A tryptophan in a loop of L-rhamnose mutarotase, here from Gammaproteobacteria, marks the site addressed by this 67-residue minibinder. The binder's C-terminal end lies against that tryptophan, while its first helix runs along a helical stretch of the target. All structures and binding changes described here are computed, and none has been measured.

Target sequence: MSQTQQYCLILTLRDDAELIRQYDEYHQAGNVWPEVIKNICESGILDMQIYRHGEILVLLITASELFSFENMALRDRNNPKVVEWEQLMNRFHAVDDMTTTHKKWNVAKNVFDLKQHLISKG

Starting binder: FNLIPPSAFKSQDDLFEYLDDVLYEVDQEEKRGEGISVKEFMEIVRGYLGEEMYQDFLEYLASLIAI

Backbone model:
Amino acid sequence: MSQTQQYCLILTLRDDAELIRQYDEYHQAGNVWPEVIKNICESGILDMQIYRHGEILVLLITASELFSFENMALRDRNNPKVVEWEQLMNRFHAVDDMTTTHKKWNVAKNVFDLKQHLISKG
Amino acid sequence: FNLIPPSAFKSQDDLFEYLDDVLYEVDQEEKRGEGISVKEFMEIVRGYLGEEMYQDFLEYLASLIAI
């Protein structure tokens, strides 16, 4: 793959120890529903990792150049299992008002990229 | 293609929810062999919002990732 895109997103979980424990548990190997995993891969995502520190999640995505957020949003919306999983995950989000927010993850700004400081070699 | 003007919305989130709903309908129509493609619709949205707000819309769609 000669060209990939990287994204970093942040989400705040409800500051509740039991809910945080459950979130971690749902994302352990074997616990994420197979249709959710399949949908991620079929959306053109090459790698996905979630790190947690306290109630803060950091989502790292490496995607192929064929990936687009609109296509993923459409795939998610058209997949009943993904919709069901999303509804389950909504229990864990801070300030989660089912009437006022569909937005969960916040895209983080890249403020430093070592490769840009190495361009004199290319 | 006739989209409700951005000024008619109380917030950017309301505008983006509207566009996401139209996007869904465009996709459903395309799958039936009707209307325009999603690619064509996204080009219309880019012109309708302008480049900066179009990037904000893409980030809005990213925010919906179900994981």

Each design applies swaps to the baseline, the best binder so far, and is compared with it.

## Design 1: positions 23, 24 and 31

For L23Q+Y24F+K31L, all in the first helix, much weaker binding is computed. Leu23 touches the target's Glu70 and Leu74, whereas glutamine keeps only Leu74. Phe24 stays on the target's Arg77, and position 31 contributes little either way. A polar amide may suit the leucine patch poorly, but its effect is not isolated.

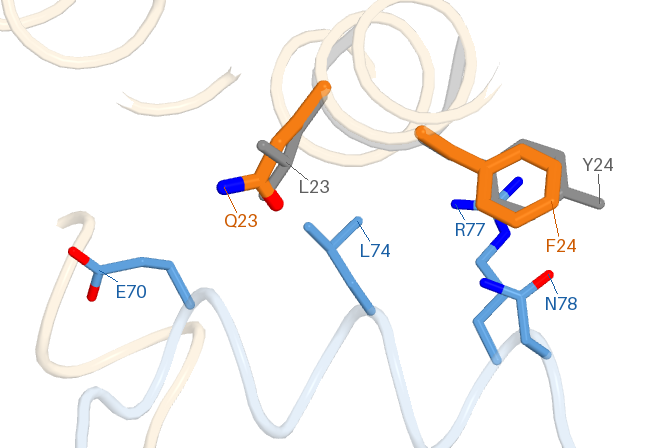
Y24F and L23Q near the target's Glu70, Leu74, Arg77 and Asn78, with old side chains gray, new ones orange and target residues blue. Here and below, any dashes link polar atoms that lie close in one sampled model; only those that persist from model to model count as bonds in the text.

## Design 2: position 63

S63L, in the third helix, is predicted to hurt binding badly. Ser63 forms backbone hydrogen bonds with the target's Lys104 and Trp105, while leucine merely rests against Lys104. Its bulk probably keeps the backbones from pairing. The binder's Asp27 and Gln28 also lose their hydrogen bonds to the target's Asn78.

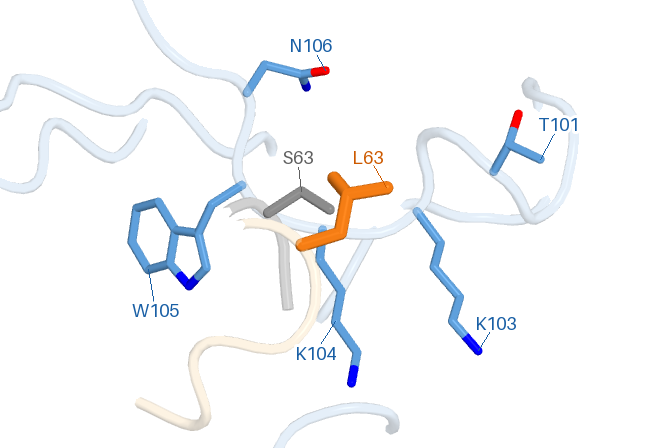
S63L beside the target's Lys103, Lys104 and Trp105.

## Design 3: position 28

With Q28R, the modelled interaction is essentially undisturbed. Arginine finds no lasting partner, and the hydrogen bonds from binder positions 27 and 28 to the target's Asn78 disappear, suggesting that they are worth little. The baseline is retained.

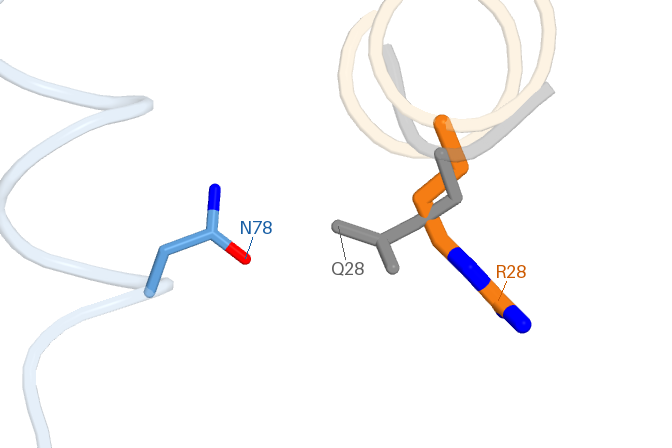
Q28R near the target's Asn78.

## Design 4: positions 24 and 62

Grafting Y24L+A62P onto the baseline greatly loosens its predicted grip. Tyr24 and Ala62 normally meet the target's Arg77 and Phe69, respectively, but this design cannot be placed reliably. Proline may disrupt the third helix, although the loss of the ring at 24 could also matter.

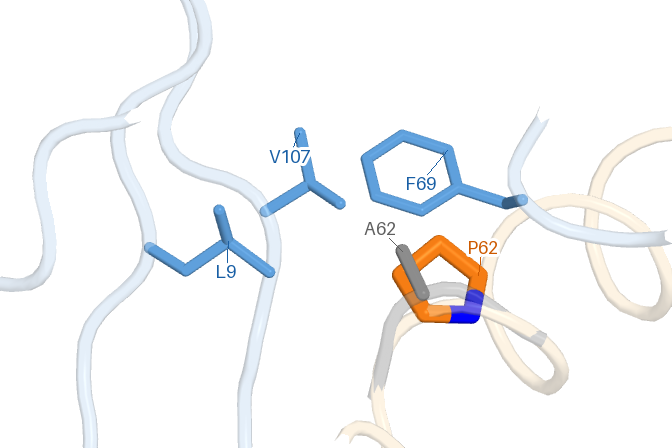
A62P with the target's Leu9, Phe69 and Val107.

## Design 5: position 20

Predicted affinity increases following D20Y. Asp20, in the first helix, forms a salt bridge with the target's Arg77. Tyrosine instead lies against Arg77 and neighbouring Ala73, hydrogen-bonding to the latter's backbone. A ring can cover the arginine's flat guanidinium and aliphatic stem, which plausibly outweighs an exposed ion pair. D20Y enters the baseline.

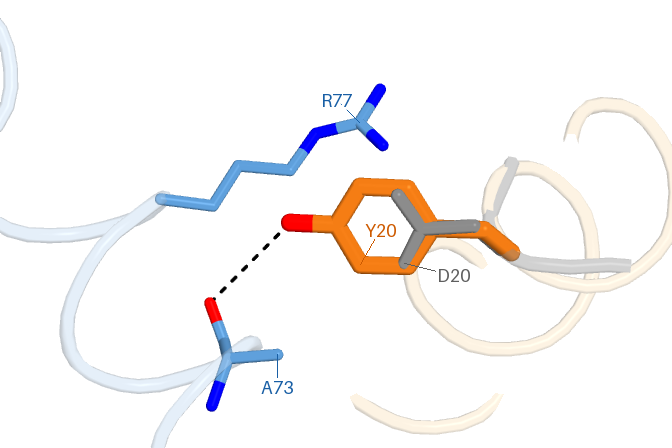
D20Y beside the target's Ala73 and Arg77.

## Design 6: positions 60 and 62

Binding is computed to be far weaker for Y60F+A62H. Phe60 gives up tyrosine's contact with the target's His102, while His62 reaches beyond the target's Phe69 to Tyr7, Leu9 and Val107. The binder's Tyr20 loses Ala73, and its Ala66 loses a hydrogen bond to the target's Trp85. Histidine may be wedging the binder out of position.

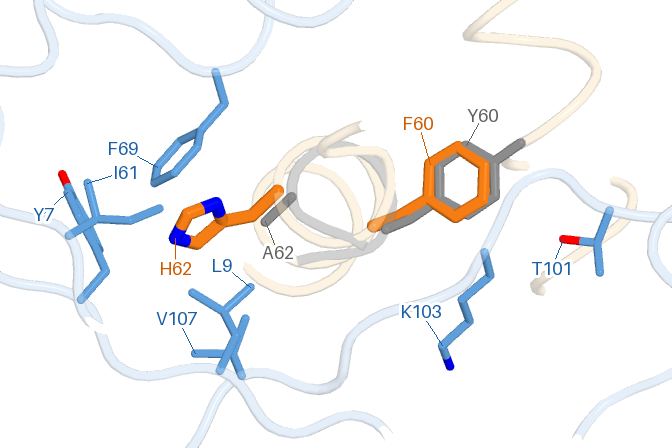
A62H and Y60F with the target's Tyr7, Leu9, Phe69, Lys103 and Val107.

## Design 7: positions 20, 64 and 65

Y20F+L64I+I65Q seems, in the prediction, to matter little for binding. Phe20 preserves the ring contacts. In the binder's tail, Gln65 loses isoleucine's hold on the target's Leu59, Met72 and Trp105, but Ile64 and Gln65 now hydrogen-bond to the target's Lys104 through the backbone. Gains may offset losses, and the baseline stands.

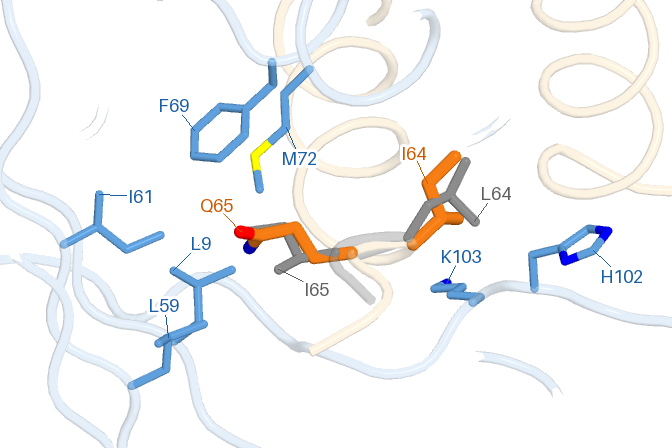
I65Q and L64I near the target's Leu59, Phe69, Met72 and His102.

## Design 8: positions 27 and 28

D27Y+Q28R reinforces the modelled interaction. Asp27 touches the target's Leu74 and hydrogen-bonds to Asn78, whereas tyrosine lies across both, offering the leucine a more nonpolar partner. Arg28 again has no stable contact. Since Q28R alone was neutral on an earlier baseline, the ring probably supplies the gain. Both swaps are carried forward.

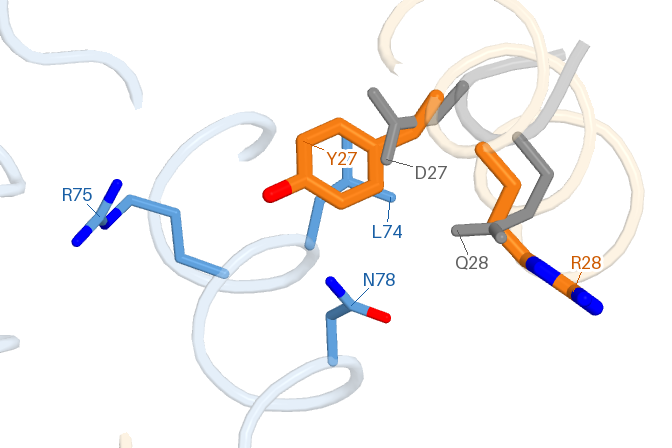
D27Y and Q28R near the target's Leu74, Arg75 and Asn78.

## Design 9: positions 21, 38 and 61

Adding D21S+V38I+L61Y sharply weakens the predicted hold on the target. Ser21 forfeits the salt bridge to the target's Arg77. Ile38, in the second helix, still meets Leu74, and Tyr61 adds the target's Ala73 to leucine's partners, Phe69 and Glu70. The tail also sheds nonpolar contacts. Either lost charge or added bulk could be responsible.

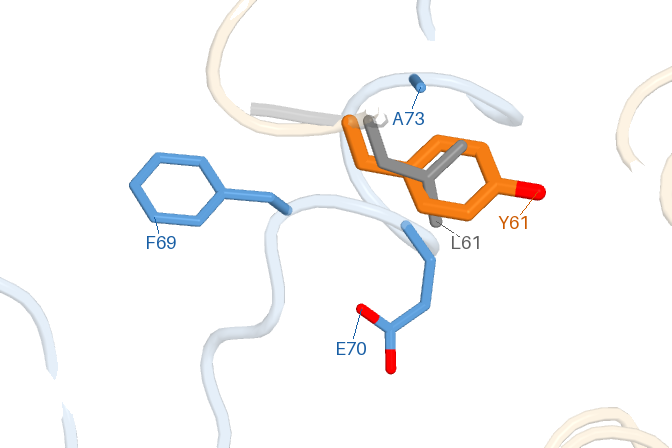
L61Y against the target's Phe69, Glu70 and Ala73.

## Design 10: positions 12, 24 and 66

Following Q12R+Y24F+A66P, predicted affinity rises. Position 12 remains out of contact, and Phe24 keeps tyrosine's packing on the target's Leu74, Arg77 and Asn78 without its hydrogen bond. Pro66 retains alanine's contacts with the target's Trp85 and Glu86 and adds Asp76 and Val82. Proline may fill this hollow while stiffening the tail, though no swap is isolated. All three join the baseline.

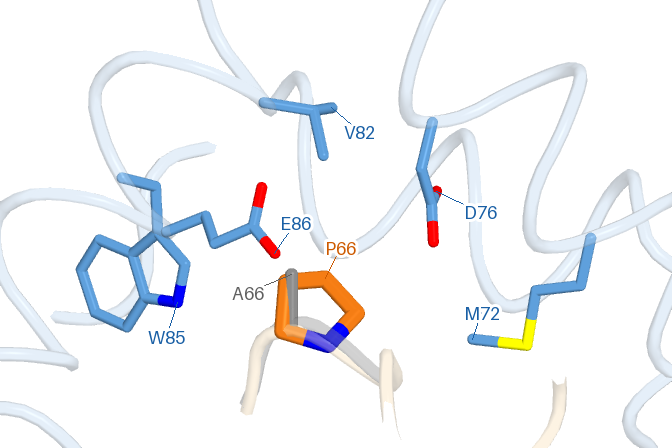
A66P among the target's Asp76, Val82, Trp85 and Glu86.

## Design 11: positions 20 and 23

The computation gives much weaker binding for Y20L+L23F. Leu20 loses the target's Ala73 and only grazes Arg77, suggesting that hydrophobicity alone cannot replace a ring's reach. Phe23 touches the target's Glu70 as well as Leu74.

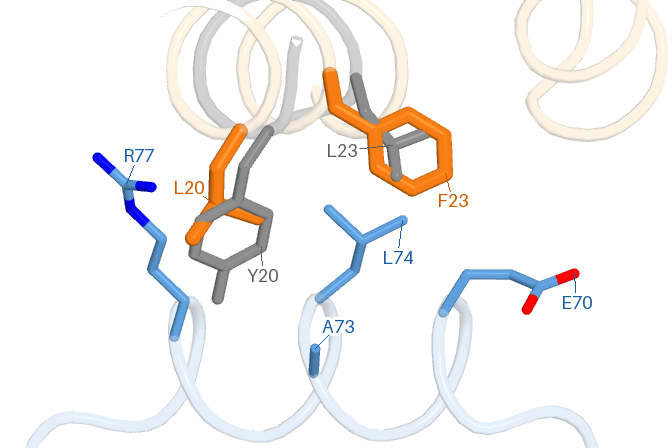
Y20L and L23F with the target's Glu70, Ala73, Leu74 and Arg77.

## Design 12: position 23

L23F alone is expected to hurt binding. Phenylalanine again adds the target's Glu70, but the binder's Leu61 loses the target's Phe69, so the ring may crowd the neighbouring helix. The penalty is smaller than in design 11, implying a further cost from Y20L there.

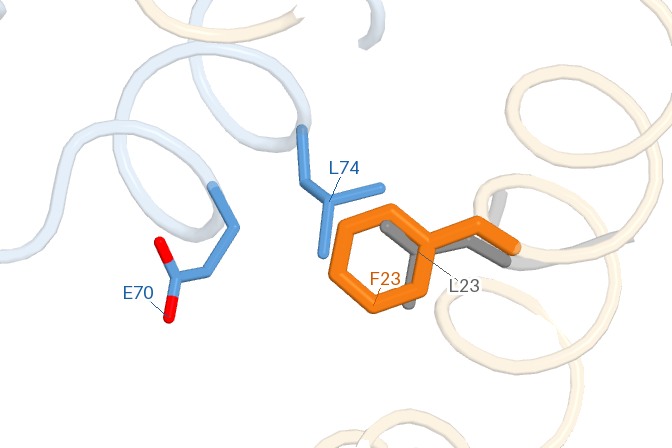
L23F beside the target's Glu70 and Leu74.

## Design 13: position 20

Y20F leaves the computed interaction about as strong as before. Phenylalanine loses the hydrogen bond to the target's Ala73 but covers Ala73, Leu74 and Arg77. The ring therefore appears to matter more than the hydroxyl. The baseline keeps tyrosine.

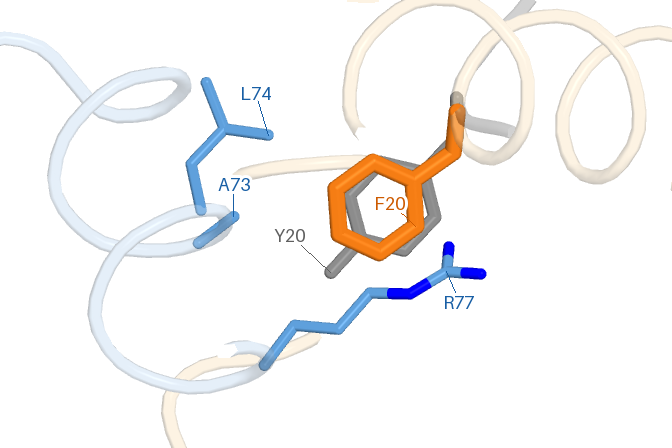
Y20F against the target's Ala73, Leu74 and Arg77.

## Design 14: positions 28, 59 and 63

Grafting on R28L+E59S+S63D loosens the predicted grip. Position 28 stays peripheral, and Ser59 loses glutamate's contact with the target's Val107. Asp63 hydrogen-bonds to the target's backbone from Lys103 to Trp105, where serine now pairs only with Trp105. These extra bonds bring no net gain, and the contacts leave the cause unclear.

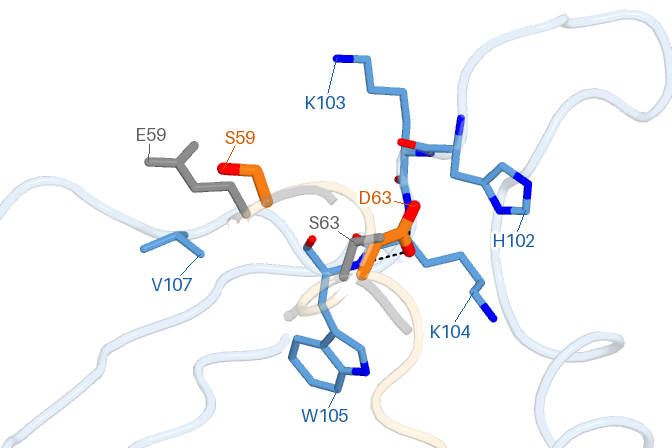
S63D and E59S near the target's Lys103, Lys104, Trp105 and Val107.

## Design 15: positions 59 and 66

Modelled affinity falls steeply after E59A+P66F. Ala59 no longer reaches the target's Val107. Phe66 extends to the target's Val83 but exchanges proline's backbone hydrogen bond to Trp85 for one to Asp76. The binder's Ile65 loses the target's Leu59 and its Tyr20 loses Ala73, perhaps because the larger ring shifts the binder.

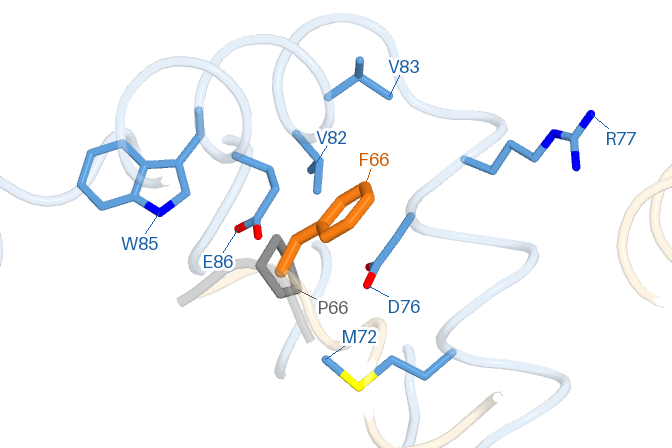
P66F among the target's Asp76, Val82, Val83, Trp85 and Glu86.

## Design 16: positions 23, 27 and 65

Far weaker binding is computed for L23F+Y27L+I65V. No reliable binding geometry emerges, so new contacts cannot be read. The design combines the unfavorable Phe23 with smaller side chains facing the target's Leu74 and its Leu59, Phe69 and Met72 patch, which may weaken both ends of the interface.

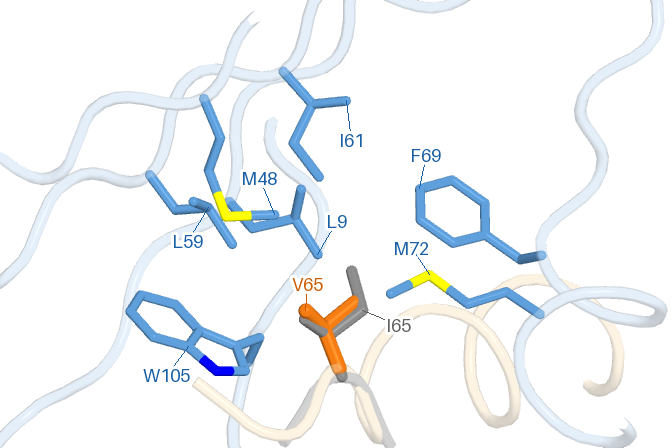
I65V near the target's Leu59, Phe69, Met72 and Trp105.

## Design 17: positions 23, 24 and 62

L23W+F24N+A62Y is predicted to damage binding severely. Again the binder's placement is uncertain. Large rings replace smaller residues facing the target's Leu74 and Phe69, while asparagine removes the ring over Arg77. Any of these could contribute.

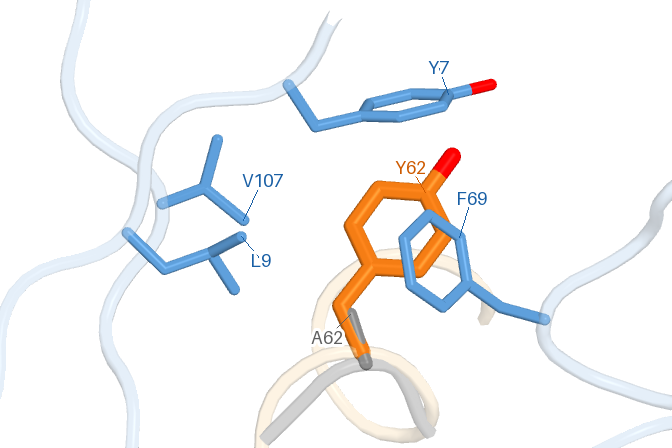
A62Y with the target's Tyr7, Leu9, Phe69 and Val107.

## Design 18: positions 27 and 66

Y27V+P66V strongly undermines the modelled interaction. Val27 keeps the target's Leu74 but falls short of Asn78. Val66, like Phe66, hydrogen-bonds to the target's Asp76 instead of Trp85, and the binder's Ile65 and Ile67 both lose the target's Leu59. A displaced tail and the missing ring are both plausible causes.

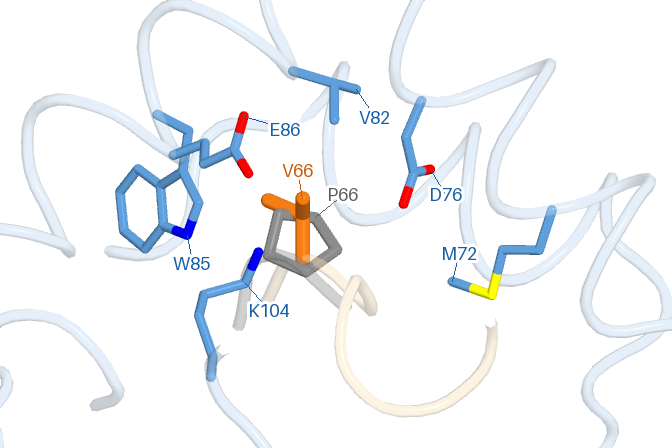
P66V among the target's Asp76, Val82, Trp85 and Glu86.

## The resulting binder

Design 10 is the best overall, carrying Q12R+D20Y+Y24F+D27Y+Q28R+A66P. It is predicted to bind far better than the starting binder, with a confidently modelled interface.

Final binder: FNLIPPSAFKSRDDLFEYLYDVLFEVYREEKRGEGISVKEFMEIVRGYLGEEMYQDFLEYLASLIPI

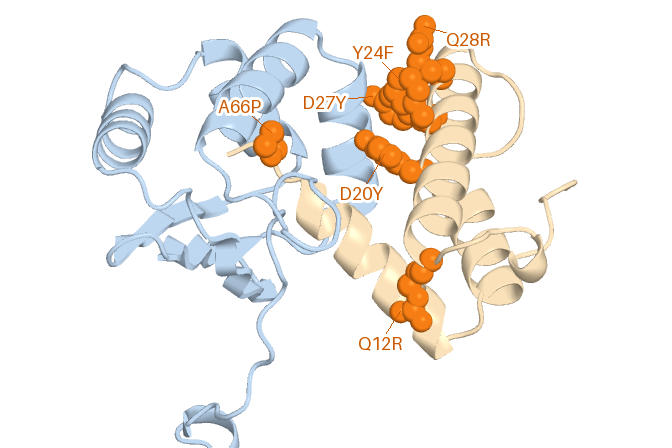
The final complex, with the target pale blue, the binder pale orange and side chains that differ from the start as orange spheres.

## What the target wants

Along the target's Ala73, Leu74, Arg77 and Asn78, the predictions favor aromatic side chains at binder positions 20, 24 and 27. The evidence is clearest at 20, where tyrosine and phenylalanine serve about equally. Leucine is preferred to phenylalanine at 23, and Asp21 is worth keeping opposite Arg77, although it is never swapped alone. Positions 12 and 28 make little or no contact.

At the other end, the predictions favor small residues, with Ala62 against the target's Phe69 and Ser63 pairing with the Trp105 backbone, flanked by Glu59 and Leu61. In the tail, Ile65 and Ile67 occupy the nonpolar surface around the target's Leu59, while proline or alanine at 66 preserves the hydrogen bond to Trp85. The changes to avoid, several judged only in combination, are added bulk at 23, 62 and 63, valine or phenylalanine at 66, and loss of the first helix's rings. Extra contacts at one position are poor evidence of improvement when established contacts disappear elsewhere.